# Editing a nanobody against replication factor A protein 3

The target is replication factor A protein 3 from Pucciniomycotina, possibly a single domain of it.

Target sequence: MERPTPRVNSARLQDHIGKTVRLIGKVISLEGESALLETSDSGQVTVKLSRTSNFADVYVEVIGRVSEDLSITELASINMGDKIDMDLVEKTVELTHRHPDIFPSSE

Starting nanobody: EVQLVESGGGLVQTGGSLRLSCTASGSISGFLRMGWYRQVPGTQYELVAGIRFRGGKNYEDSVKGRFTISRDNAKNTLYLQMNSLKPEDTGMYYCAGLYAGMSRPSWGQGTQVTVSS

Numbering runs sequentially along each chain, without an antibody scheme. All structures and binding changes here are computed, and none is confirmed by measurement.

The nanobody sits on a patch of target strands and loops. In CDR1, L32 rests against target V27, L30, F55 and A56, while R33 hydrogen-bonds to the target's A56 backbone and forms a salt bridge with its D57. In CDR2, R52 meets target A56, F53 covers target L30 and L49, and R54 bonds to the target's S50 backbone. In CDR3, L98 lies against target D57 and V58, A100 meets target S29, and G101 pairs backbone to backbone with target V27.

Each variant edits the reference, the best binder so far, which is initially this design.

## L32M/F53Q

Problem: If L32M/F53Q went into the binder, would the complex be more or less stable?

Solution: Far less stable, by prediction, with no reliable placement. Binder L32 and F53 both cover hydrophobic surface around target L30. Flexible methionine and polar glutamine may cover it poorly, though their effects cannot be separated.

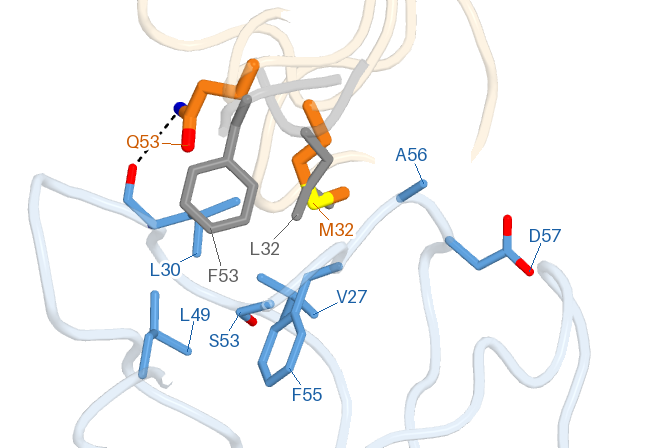
L32M/F53Q near target V27, L30, L49 and F55, with old side chains gray, new ones orange and target residues blue. Throughout, dashed lines are the polar contacts of just the one model drawn; some don't hold up in repeat predictions, and the text doesn't count them.

## G56R/S103N

Problem: What's the binding outcome of G56R/S103N?

Solution: A predicted improvement. Binder S103 only grazes the target, whereas asparagine hydrogen-bonds to target K26, plausibly because its amide reaches farther. The new R56 brushes target N54, and binder F53 gains contact with target S53. This variant becomes the reference.

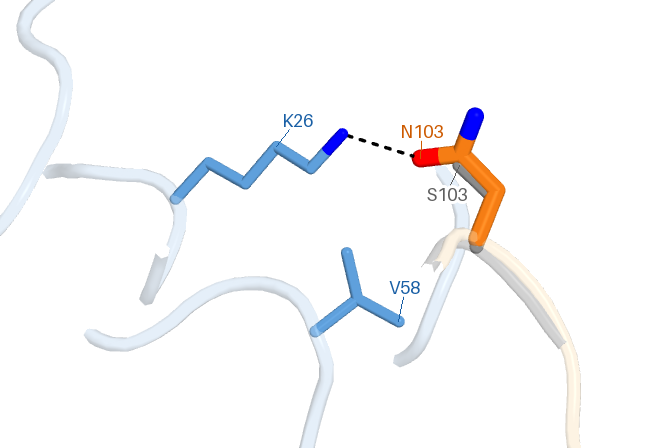
S103N beside target K26 and V58.

## F31L/F53S

Problem: Evaluate F31L/F53S: better binder, worse binder, or equivalent?

Solution: A much worse binder in the model, without a dependable pose. Binder F31 only skims target L30, but F53 lies against target L30, L49, S53 and F55. Losing that cover to a small, polar serine is the likelier cause.

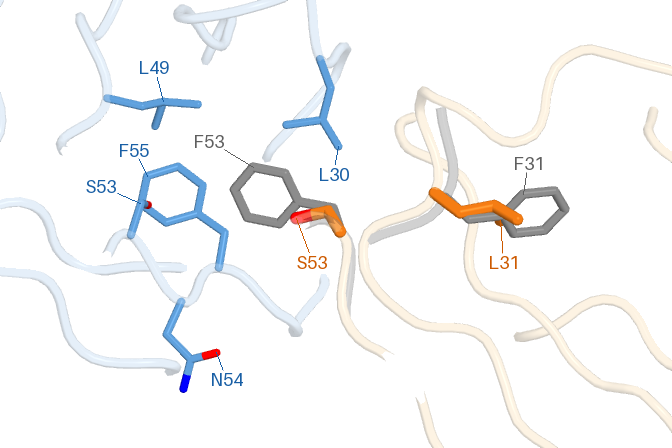
F31L/F53S, laid onto the reference pose, near target L30, L49 and F55.

## F53L/R54F

Problem: Would F53L/R54F make the complex more or less stable?

Solution: More stable, as computed. Binder L53 keeps hydrophobic contact with target L30 and F55. F54 trades arginine's backbone bond for packing against target E33, L49 and R51, and binder R56 now bonds to the backbone of target R51 and S53. These gains apparently outweigh the loss of binder R33's salt bridges to target D57 and D82, and of R52's contact with target A56. Both edits enter the reference.

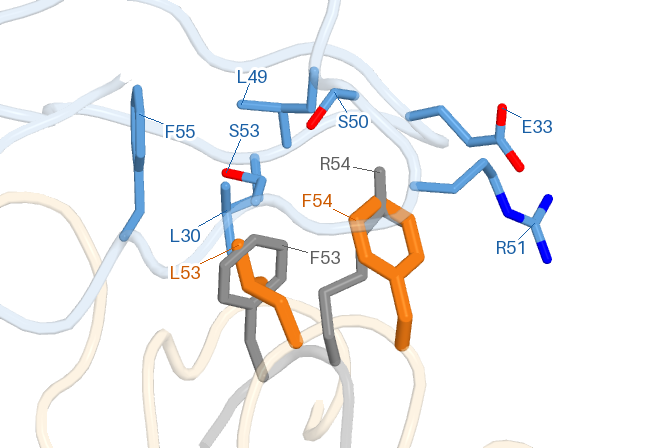
F53L/R54F among target L30, E33, L49, R51 and F55.

## F54R/M102R

Problem: How does F54R/M102R affect binding?

Solution: A reduction is predicted. Binder R54 forms a salt bridge with target E33 and bonds to the target's S50 and R51 backbone, but it leaves target L49, and binder R56 loses its backbone bonds. Position 102 remains marginal. The new polar contacts seem not to repay what is lost.

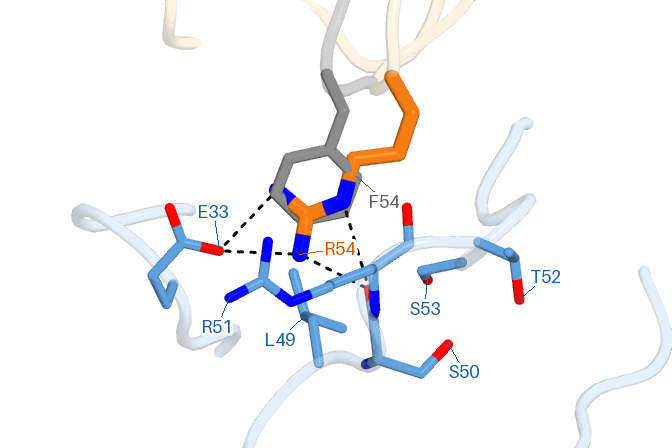
F54R beside target E33, L49, S50 and R51.

## S29D/R33S

Problem: Is S29D/R33S a better binder, a worse binder, or equivalent?

Solution: Far worse by prediction, and no trustworthy pose emerges. Binder S29 is peripheral, while R33 both lies against target A56 and bonds to its backbone. Serine is probably too short for that, though the added aspartate may also matter.

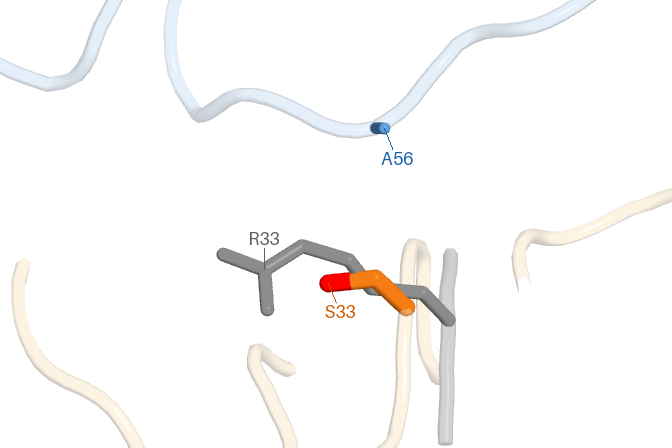
R33S beside target A56.

## G30A/F31Y

Problem: With G30A/F31Y in the binder, would the complex be more or less stable?

Solution: About equally stable in the model. Both CDR1 positions only graze target L30 before and after, so the added methyl and hydroxyl appear to find no partner. The reference stays.

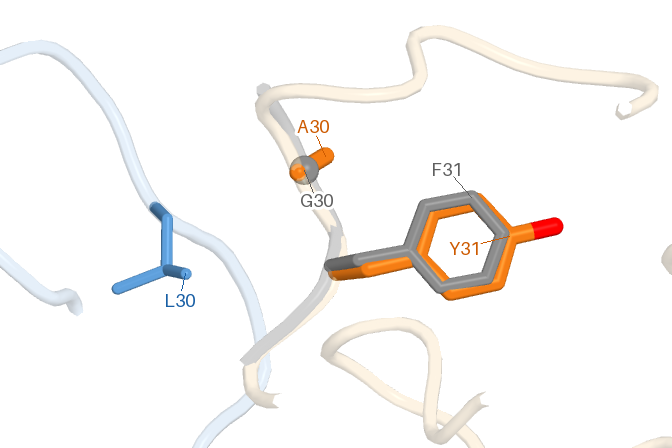
G30A/F31Y near target L30.

## L98I/G101F

Problem: What does L98I/G101F do to binding?

Solution: A large predicted reduction, with no convincing placement. Binder G101 bonds through its backbone to target K26 and V27, a close approach that a phenyl ring could obstruct. Isoleucine's branching might also disturb position 98's fit against target D57 and V58.

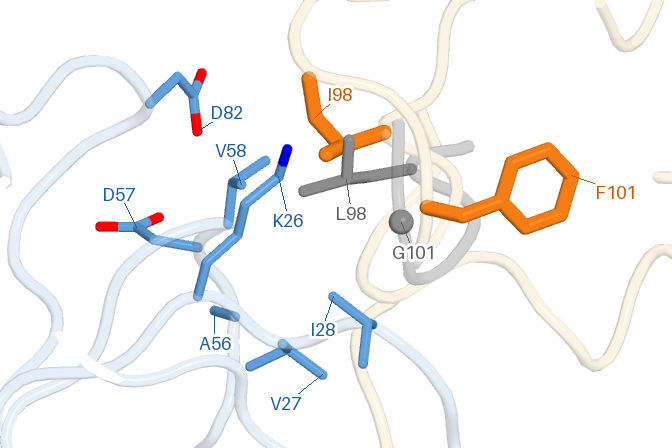
L98I/G101F near target K26, V27, D57 and V58.

## L53V/F54L

Problem: Evaluate L53V/F54L: better, worse, or equivalent?

Solution: A worse binder, as modelled. Binder V53 still meets target L30 and F55, but L54 misses target L49, and binder L32 loses target F55. New contacts form, including binder R56 with target T52, yet the smaller pair probably fills the hydrophobic surface less well.

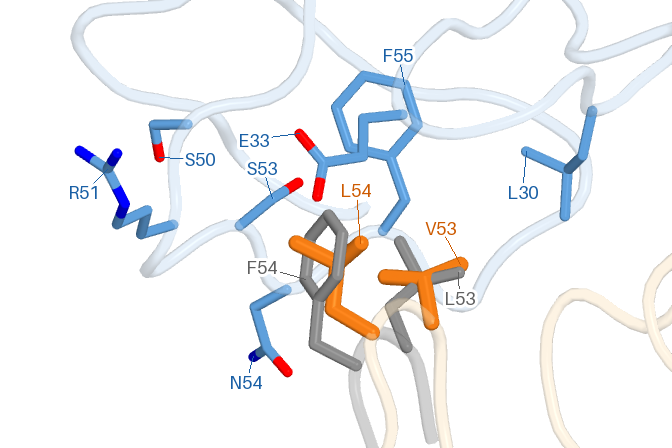
L53V/F54L near target L30, E33, R51 and F55.

## L32W/L98Y

Problem: Would L32W/L98Y leave the complex more or less stable?

Solution: Far less stable by calculation, and the binder finds no settled position. Its L32 fits against target V27, L30, F55 and A56, and its L98 against target D57 and V58. Large rings may overcrowd either site.

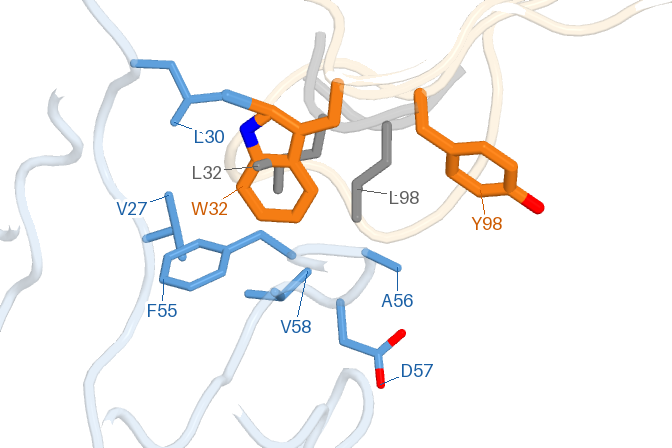
L32W/L98Y near target V27, F55, A56, D57 and V58.

## L32G/R56N

Problem: What's the binding outcome of L32G/R56N?

Solution: A large reduction is expected, and the pose becomes unreliable. Glycine removes binder L32's hydrophobic side chain altogether, while asparagine may fall short of the target's R51 and S53 backbone, which binder R56 reaches.

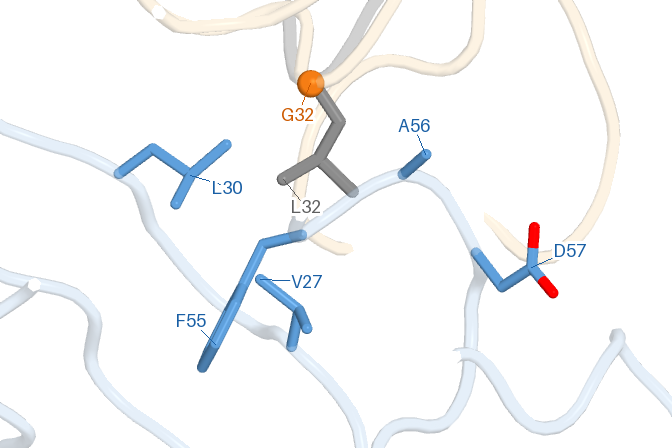
L32G near target V27, L30, F55 and A56.

## G30N/R33K

Problem: Does G30N/R33K give a better, worse or equivalent binder?

Solution: A better binder, by prediction. Binder N30 hydrogen-bonds to the target's L30 backbone, which neither glycine nor alanine does. K33 preserves arginine's bond and packing at target A56, and binder A100 gains contact with target V27 and I28. The new bond plausibly helps, though neither edit is tested alone. This variant becomes the reference.

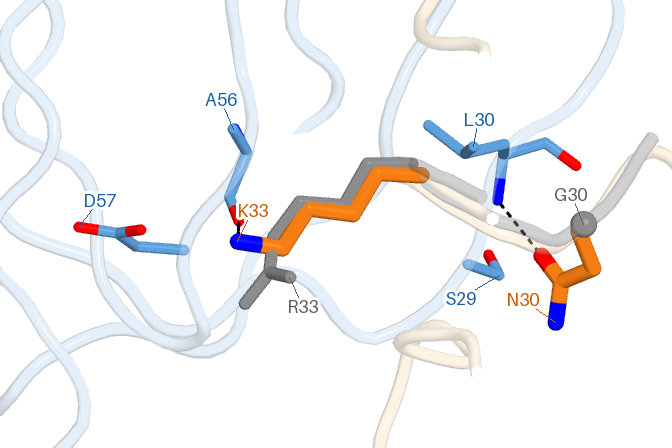
G30N/R33K beside target S29, L30, A56 and D57.

## F54G/R56S

Problem: If F54G/R56S went in, would the complex be more or less stable?

Solution: Much less stable, as computed. Binder G54 gives up the ring's packing against target E33, L49 and R51, and S56 loses the bond to the target's S53 backbone. Binder L53 also slips from target S53 and F55, suggesting that these CDR2 residues support each other. A new salt bridge from binder K33 to target D57 does not compensate.

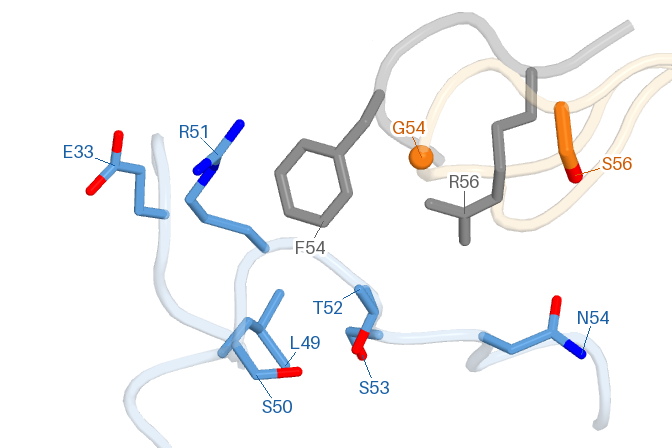
F54G/R56S near target E33, L49, R51 and S53.

## L32R/F54Y

Problem: How does L32R/F54Y change binding?

Solution: A large predicted reduction, with no credible pose. Arginine puts charge where binder L32 meets nonpolar target V27, F55 and A56. That seems more disruptive than a hydroxyl on binder F54, although tyrosine is never tested separately.

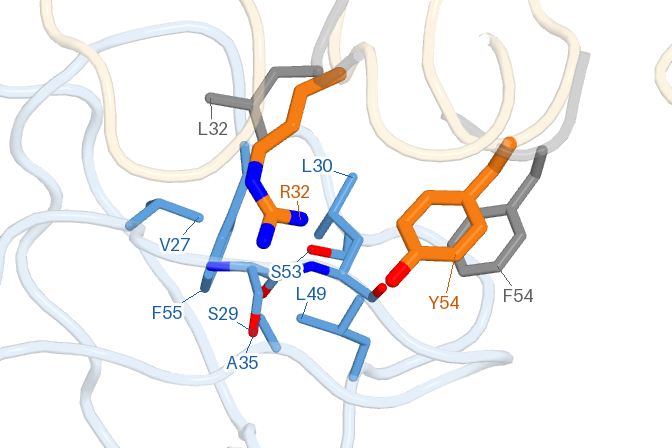
L32R/F54Y, laid onto the reference pose, near target V27, L30, L49 and F55.

## L53F/G101P

Problem: Evaluate L53F/G101P: better binder, worse binder, or equivalent?

Solution: Far worse in the model, which cannot place it with confidence. Proline restricts the backbone and lacks an amide hydrogen, so it probably disrupts binder G101's pairing with target V27. Phenylalanine fits position 53 in earlier references, though it may suit its present neighbors less well.

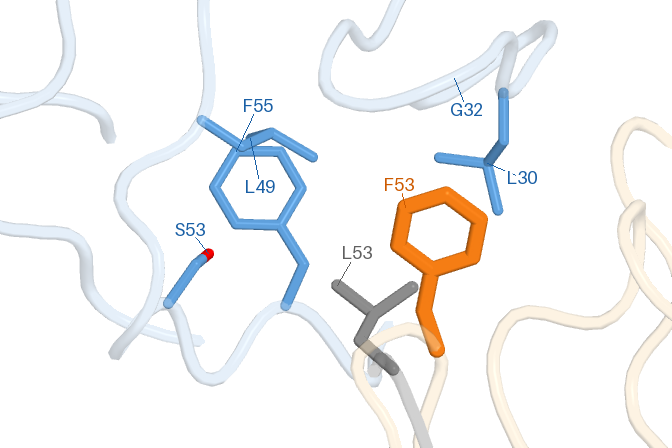
L53F near target L30, L49, S53 and F55.

## S29Y/A100L

Problem: Would S29Y/A100L make the complex more or less stable?

Solution: Far less stable by prediction, without a reliable pose. Binder A100 lies close against target V27, I28 and S29, where leucine may not fit. Binder S29 only skims target L30, so its contacts say little about tyrosine's effect.

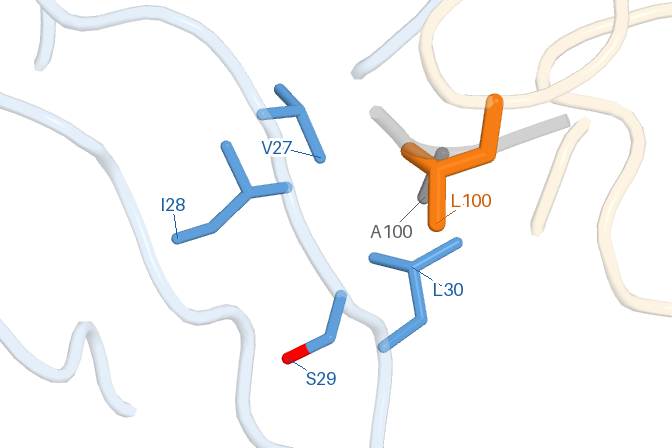
A100L beside target V27, I28, S29 and L30.

## The resulting design

The best design carries G30N/R33K/F53L/R54F/G56R/S103N. It is predicted to bind far better than the start, with a confidently modelled interface.

Final sequence: EVQLVESGGGLVQTGGSLRLSCTASGSISNFLKMGWYRQVPGTQYELVAGIRLFGRKNYEDSVKGRFTISRDNAKNTLYLQMNSLKPEDTGMYYCAGLYAGMNRPSWGQGTQVTVSS

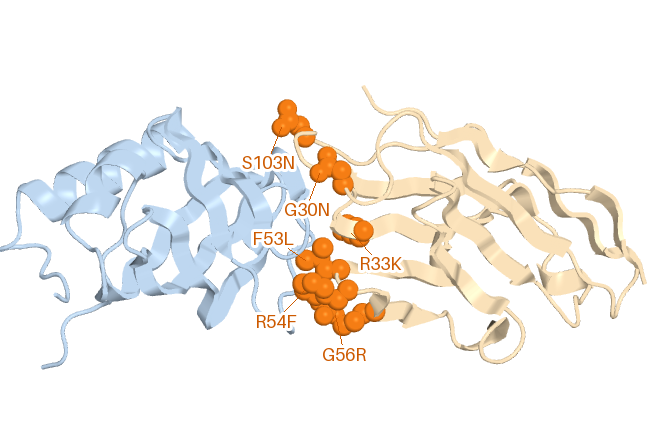
The final complex, with the target pale blue, the binder pale orange and side chains that differ from the start as orange spheres.

## What this target wants

Because edits come in pairs, preferences at single positions are inferences. The predictions favor hydrophobic cover of target V27, L30, L49 and F55, supplied by binder L32, L53 and an aromatic F54. Binder L98 covers target D57 and V58, while small A100 and G101 let CDR3 lie close to the target's K26–S29 strand.

Around this core, they favor polar side chains that reach a partner: binder N30 to the target's L30 backbone, K33 or R33 to its A56 backbone, R56 to its S53 backbone, and N103 to its K26.

They disfavor variants that replace binder L32, make position 53 polar, shorten 33, 54 or 56 substantially, alter L98, or enlarge 100 or 101. A salt bridge gained at the cost of hydrophobic packing does not pay in these models.